Designing a minibinder against a HigA antidote protein

The target was a HigA family addiction module antidote protein from Undibacterium: MKNKPIERDPNRKPTHPGEILKENVLPELRISQAALAKKLNVSRYTISKILQAKASLNAEISVALEAHVGSTAEQWMRMQIAHDLWVARRSAKLY

The starting design was a 92-residue minibinder: MTLEEELEEILNSEIDTDDASEVVLVVRQRVYKKNKKIYEELRKILKKASKELTGKEILEELVEVIEKYASKEDAEELLKFAIEHFRKLRAQ

Predicted structure:
Amino acid sequence: MKNKPIERDPNRKPTHPGEILKENVLPELRISQAALAKKLNVSRYTISKILQAKASLNAEISVALEAHVGSTAEQWMRMQIAHDLWVARRSAKLY
Amino acid sequence: MTLEEELEEILNSEIDTDDASEVVLVVRQRVYKKNKKIYEELRKILKKASKELTGKEILEELVEVIEKYASKEDAEELLKFAIEHFRKLRAQ
Repeated sequence: MKNKPIERDPNRKPTHPGEILKENVLPELRISQAALAKKLNVSRYTISKILQAKASLNAEISVALEAHVGSTAEQWMRMQIAHDLWVARRSAKLY
Repeated sequence: MTLEEELEEILNSEIDTDDASEVVLVVRQRVYKKNKKIYEELRKILKKASKELTGKEILEELVEVIEKYASKEDAEELLKFAIEHFRKLRAQ
């Protein structure tokens, strides 16, 4: 029997890519937030907000992540989009 | 529970593509500059994952790559890491 796509529980919050950067990437590469900001050509403020899940990746940052950190730009963007849509949908229901 | 029993339990559970892709992503990051062959093979999985694979198939390919290209000791460490991350995602 072929597997069918499994729908994700809509109440589970998708991982913000900033969490992966903070908890997995920076420790395993042994680099600072400042060093990451320099690699990605963004301000330390921007990186800090992304790591706190308070700002979103864009395509340019995601391509830079692929080049300097790993994974693929597409995977970084898919994670961000899933998170942002989840937040937006919950906000719409609350209003 | 043995590693093989844990893998079987996870592979027979409900696995969406986003959870599975995230596990591949973090394992790939862990092998960055440590195992070039695994690093490149996992990139291929991530590219297919957006178009062609179920969550179960993604994790099965991850396991196959790890077992094929890592030493027994490294494979056990990477698989335990993958299991821990997957369970963390499911507990959220």

The site combined a positively charged target loop, containing Arg8, Arg12 and Thr15, with the helical surface from target Ile20 to Leu29 and the region around target Ser71. The binder met it mainly through helix 2, supported by helix 3 and several loops. Structures and outcomes alike were computed, not measured. Below, residues belong to the binder unless assigned to the target, and the baseline is the best design so far.

1. The first mutant combined L25Y, V26S, R43H and K56N. In helix 2, Leu25 lay against target Ser71 and Gln75, and Val26 against target Ile20. Arg43 in helix 3 paired with target Glu66, while Lys56 had no steady partner. Against the baseline, this mutant ranked far lower for predicted binding. No reliable binding arrangement emerged, and no single mutation could be blamed.

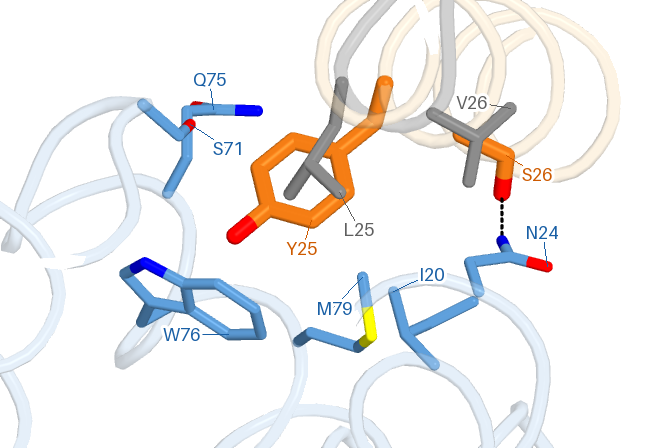
L25Y and V26S near target Ile20, Ser71 and Gln75, with old side chains gray, new ones orange and target residues blue. In every panel, a dashed line is a polar contact in that particular model; some don't hold up in repeat predictions, and the text doesn't count them.

2. Next came Y39F, R43K and S50D. In helix 3, Tyr39 grazed target Val69 to Ser71, and Arg43 contacted target Glu66 and Thr72. Loop residue Ser50 just reached target Arg78. Predicted affinity improved, and this mutant became the baseline. Phe39 settled against target Gly70 and Asp50 formed a salt bridge with target Arg78, gains that may have outweighed the bridge lost at position 43.

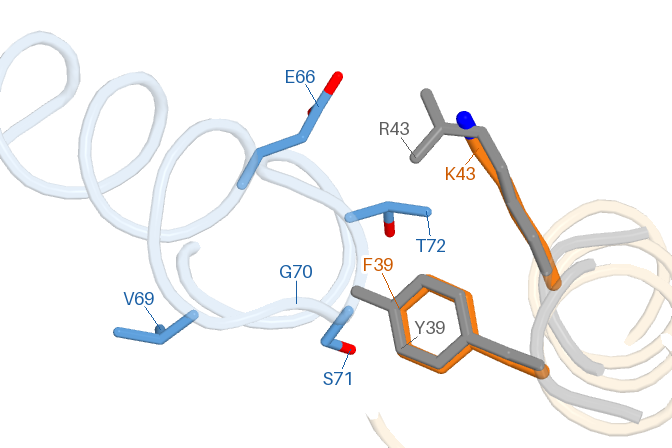
R43K and Y39F near target Glu66, Gly70 and Thr72.

3. This mutant carried D16F, E22Q, Y32H and F81R. Loop residue Asp16 paired with target Arg12, and Glu22 in helix 2 hydrogen-bonded to target Thr15. Tyr32 rested on target Leu29, and Phe81 brushed target Asn24. Modelled binding was greatly diminished. The complex could not be placed confidently, possibly because acidic groups had been removed beside the target's basic loop.

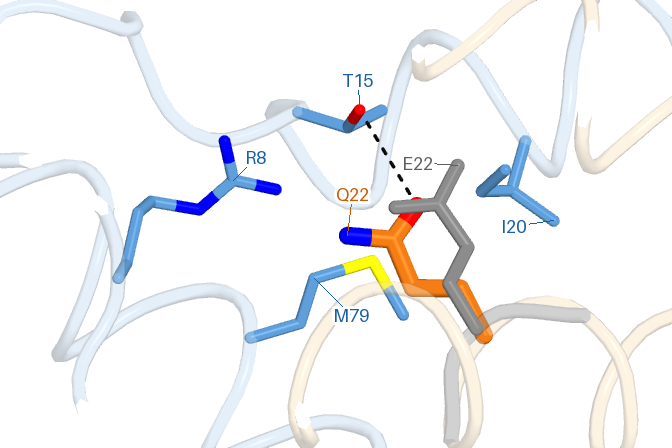
E22Q near target Thr15, Ile20 and Met79.

4. E22Y was tried alone. Besides its hydrogen bond, Glu22 fitted against target Thr15, Ile20 and Met79. The mutant ranked far below the baseline for predicted binding. With no dependable complex to inspect, one inference was that this spot suited a slender acid better than a bulky ring.

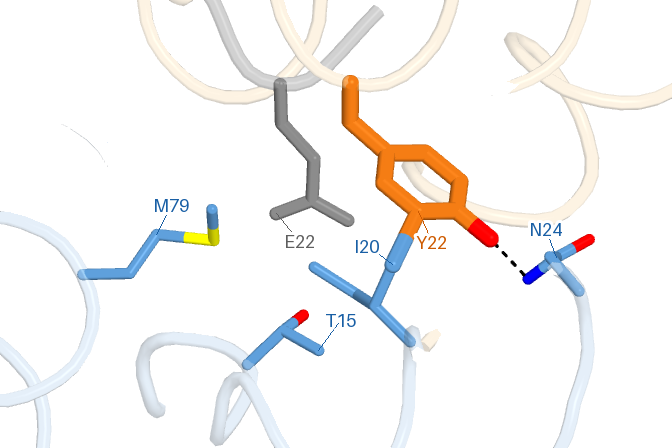
E22Y near target Thr15, Ile20 and Met79.

5. D16Q and Q29A replaced Asp16, which contacted target Ile6, Arg8 and Arg12, and Gln29 of helix 2, which leaned on target Val25. Computed affinity declined. Gln16 made a hydrogen bond to target Arg12 in place of the salt bridge, and Ala29 scarcely reached the target. Lost charge or lost packing could have been responsible.

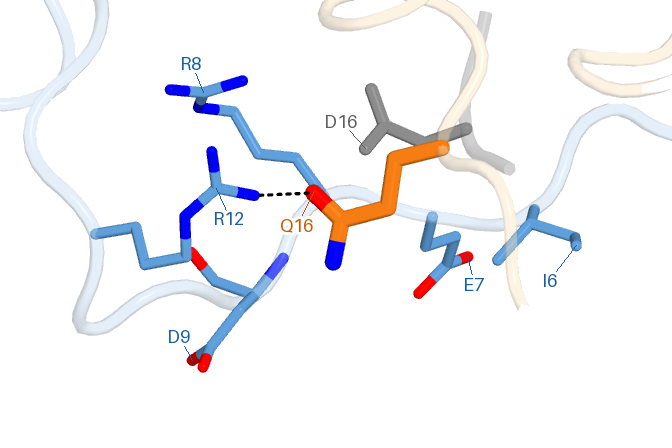
D16Q near target Ile6, Arg8 and Arg12.

6. E14M changed a loop glutamate lying against target Ile6. Predicted binding was diminished. Met14 kept that contact, so the contacts offered no explanation, although a negative charge may have helped near the target's basic loop.

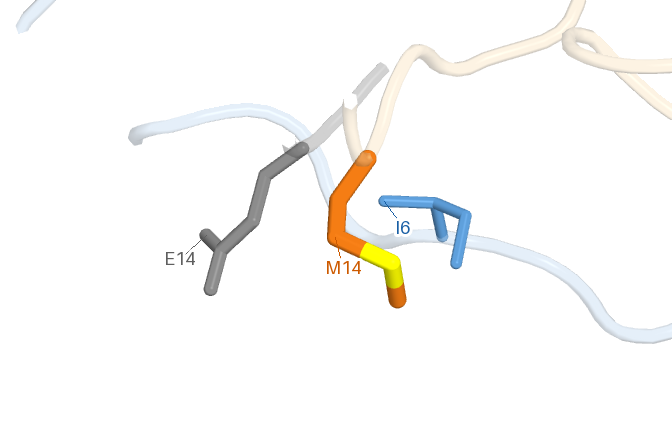
E14M beside target Ile6.

7. E14N, D16E, F39Y and Q92K came together. Glu14 and Asp16 faced the target's basic loop, Phe39 touched target Gly70, and terminal Gln92 skimmed target Arg12, Thr15 and Glu19. The mutant ranked below the baseline for modelled binding. Glu16 paired with target Arg8 and Arg12, and Lys92 with target Glu19. However, Asn14 and Tyr39 made only glancing contact, and Arg30 lost its bridge to target Glu28. The new charge pairs apparently did not compensate.

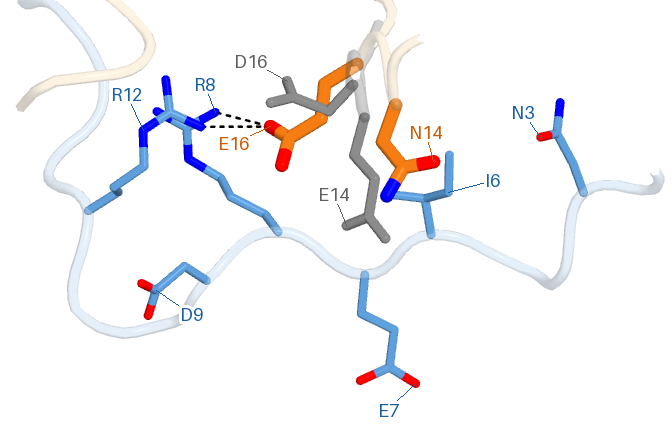
D16E and E14N near target Ile6, Arg8 and Arg12.

8. This mutant combined E22D, R30K, L46R and D50E. Glu22 bonded to target Thr15, Leu46 lay on target Gln75, and Arg30 and Asp50 paired with target Glu28 and Arg78, respectively. Predicted affinity fell sharply, leaving no trustworthy complex. Aspartate may have been too short at position 22, but the other mutations confounded that reading.

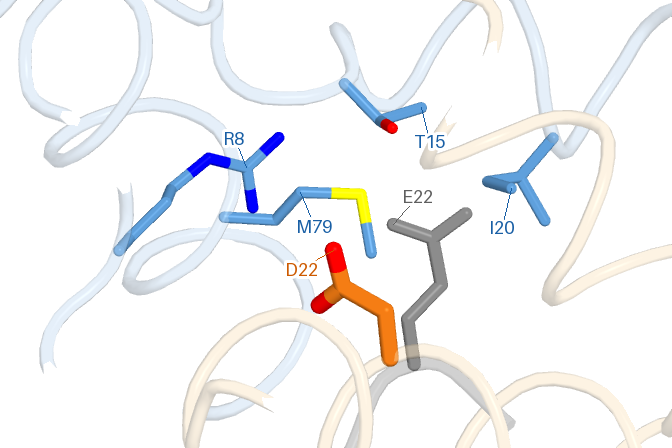
E22D near target Thr15, Ile20 and Met79.

9. E22W and R30M replaced the helix 2 partners of target Thr15 and Glu28. Expected binding was much diminished, and the binder's placement became uncertain. Trp22 may have fitted poorly, as inferred for tyrosine, though Met30 also removed a charge.

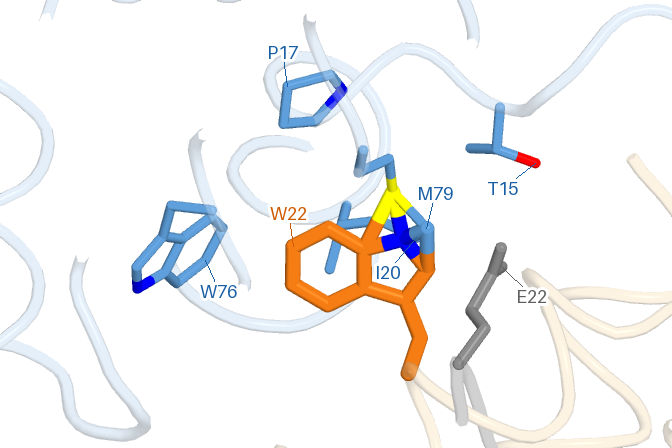
E22W near target Thr15, Ile20 and Trp76.

10. R30K and L89I changed Arg30, paired with target Glu28, and Leu89 in helix 5, whose backbone hydrogen-bonded to target Arg12. The mutant ranked higher for predicted binding and became the baseline. Both interactions survived, and Gln92 gained hydrogen bonds to target Thr15 and the backbone of target Lys13. A better seated binder tail may have helped, but neither mutation was isolated.

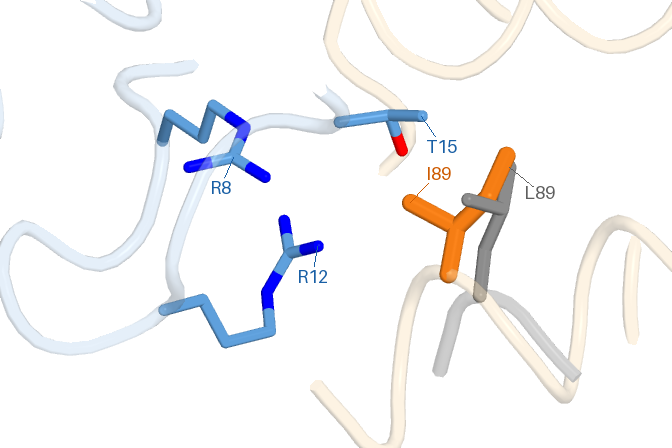
L89I near target Arg8, Arg12 and Thr15.

11. D16M, E52L and F81Y followed. Asp16 contacted target Ile6, Arg8 and Arg12, Glu52 had no steady partner, and Phe81 grazed target Asn24. Computed affinity declined steeply. Tyr81 hydrogen-bonded to target Asn24 and Leu52 brushed target Lys2, but Met16 retained only packing against target Arg8. Gln92 also traded its recent hydrogen bonds for one to target Glu19. A looser hold on the basic loop was a plausible cause.

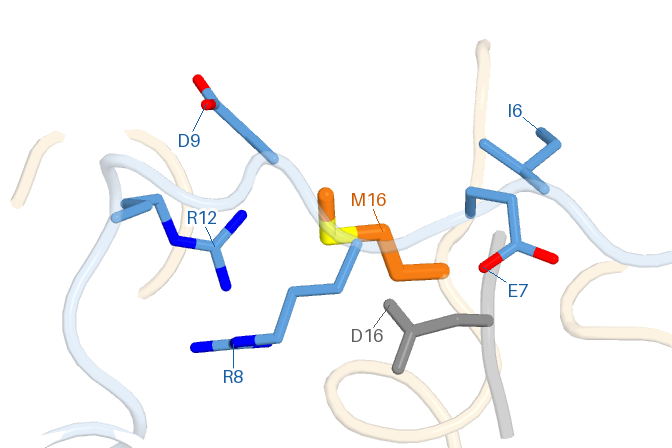
D16M near target Ile6, Arg8 and Arg12.

12. D18E and L25F lay in helix 2, where Asp18 paired with target Arg78 and Leu25 touched target Ser71, Gln75 and Trp76. Predicted binding was roughly preserved, and the baseline stayed. Phe25 additionally reached target Met79 and Gln29 gained hydrogen bonds, but Glu18 lost the salt bridge and some packing disappeared elsewhere. Gains and losses seemingly cancelled.

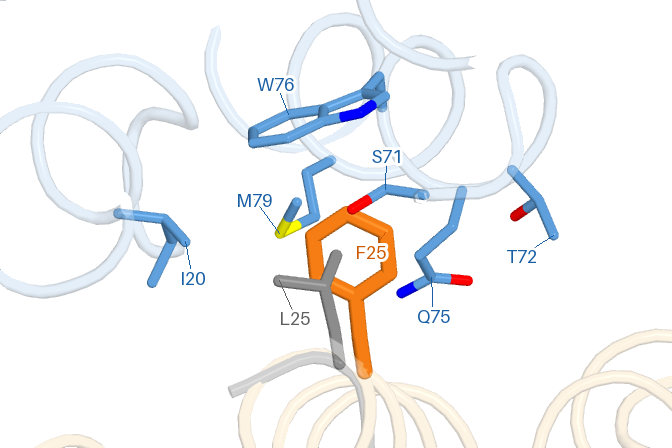
L25F near target Ser71, Gln75, Trp76 and Met79.

13. R28Q changed a helix 2 arginine that only skimmed target Gly70 and Ser71. The mutant ranked far higher for predicted binding and became the baseline. Gln28 hydrogen-bonded to the backbone of target Ser71, and Gln29 to that of target Val69, although Leu25 lost contact with target Gln75. The shorter, neutral amide probably fitted this stretch of backbone better than arginine had.

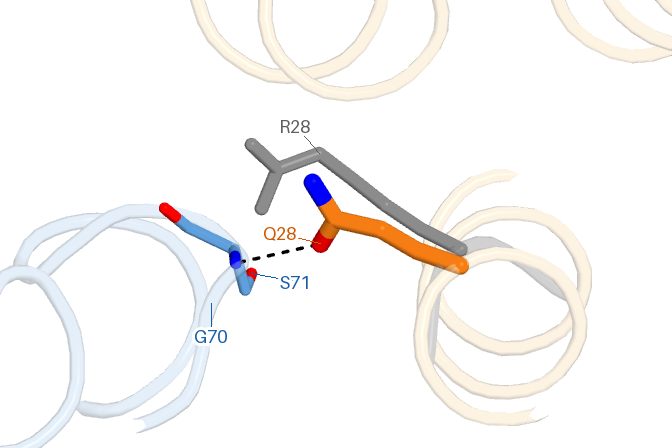
R28Q beside target Gly70 and Ser71.

14. This mutant carried S21A, L25Q, K33R and R90M. Ser21 grazed target Gln75 and Arg78, Leu25 lay against target Ser71 and Trp76, and Lys33 had no steady partner. Arg90 in helix 5 sat near target Arg12. Modelled affinity improved, and all four mutations were carried forward. Gln25 hydrogen-bonded to target Ser71 and Gln75, and Met90 rested against target Arg12, which lost its bridge to Asp16. Added hydrogen bonding and relief of charge repulsion were plausible, inseparable contributors.

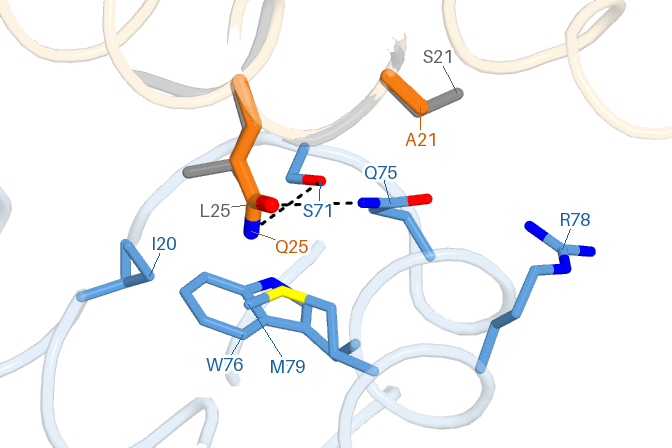
L25Q and S21A near target Ser71, Gln75 and Arg78.

15. K43Q replaced a helix 3 lysine in faint contact with target Glu66, Ser71 and Thr72. Predicted binding was essentially preserved, so the baseline stayed. Gln43 hydrogen-bonded to the backbone of target Ser71, and Asp16 exchanged packing on target Arg8 for a salt bridge. The new bonds perhaps only repaid the cost of displacing water.

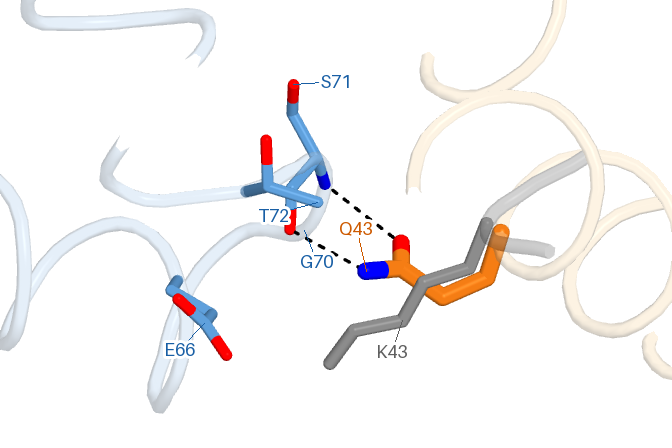
K43Q near target Glu66, Ser71 and Thr72.

16. K43Q was then combined with H85R. Lys43 made the same faint contacts, and His85 in helix 5 brushed target Ile20 and Asn24. The mutant ranked about level with the baseline for computed binding and was not kept. Gln43 again bonded to target Ser71, while Arg85 paired with target Glu19 and hydrogen-bonded to target Asn24. The contacts did not explain the lack of gain.

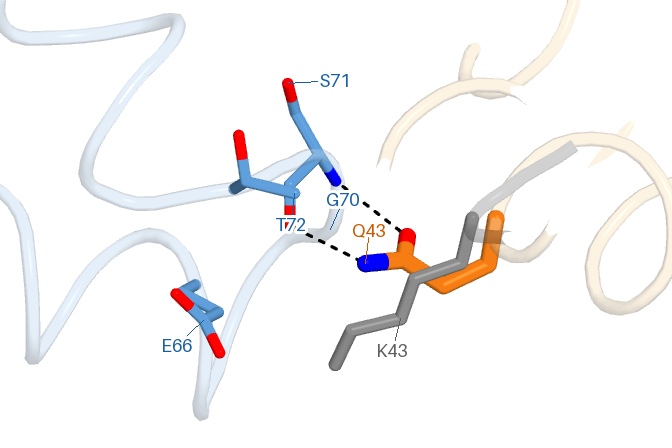
K43Q with target Glu66, Gly70, Ser71 and Thr72.

The best design overall was mutant 14, which ranked far above the start for predicted binding. It carried S21A, L25Q, R28Q, R30K, K33R, Y39F, R43K, S50D, L89I and R90M, and its interface was modelled confidently.

Its sequence was: MTLEEELEEILNSEIDTDDAAEVVQVVQQKVYRKNKKIFEELKKILKKADKELTGKEILEELVEVIEKYASKEDAEELLKFAIEHFRKIMAQ

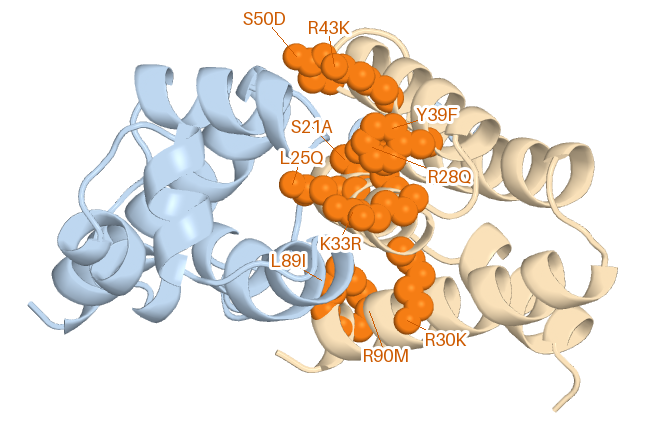
The final complex, with the target pale blue, the binder pale orange and side chains that differ from the start as orange spheres.

For this target, the predictions favored a largely polar helix 2. Glu22 sat against target Thr15, Ile20 and Met79, with Val26 adding hydrophobic packing. Glutamines at 25, 28 and 29 hydrogen-bonded around target Ser71, and the evidence was clearest for Gln28.

Around this core, the favored designs matched charges: acids at 14, 16 and 19 faced the target's basic loop, Asp50 faced target Arg78, and Lys30 faced target Glu28. They also placed neutral Met90 and hydrogen-bonding Gln92 along that loop, though most of these choices were never tested alone.

The predictions argued most strongly against replacing Glu22, since every such mutant fared far worse, although only E22Y isolated the position. Mutants replacing Glu14 or Asp16 also consistently lost ground, the latter always alongside other mutations. Extra polar contacts from positions 43 and 85 brought no clear predicted benefit.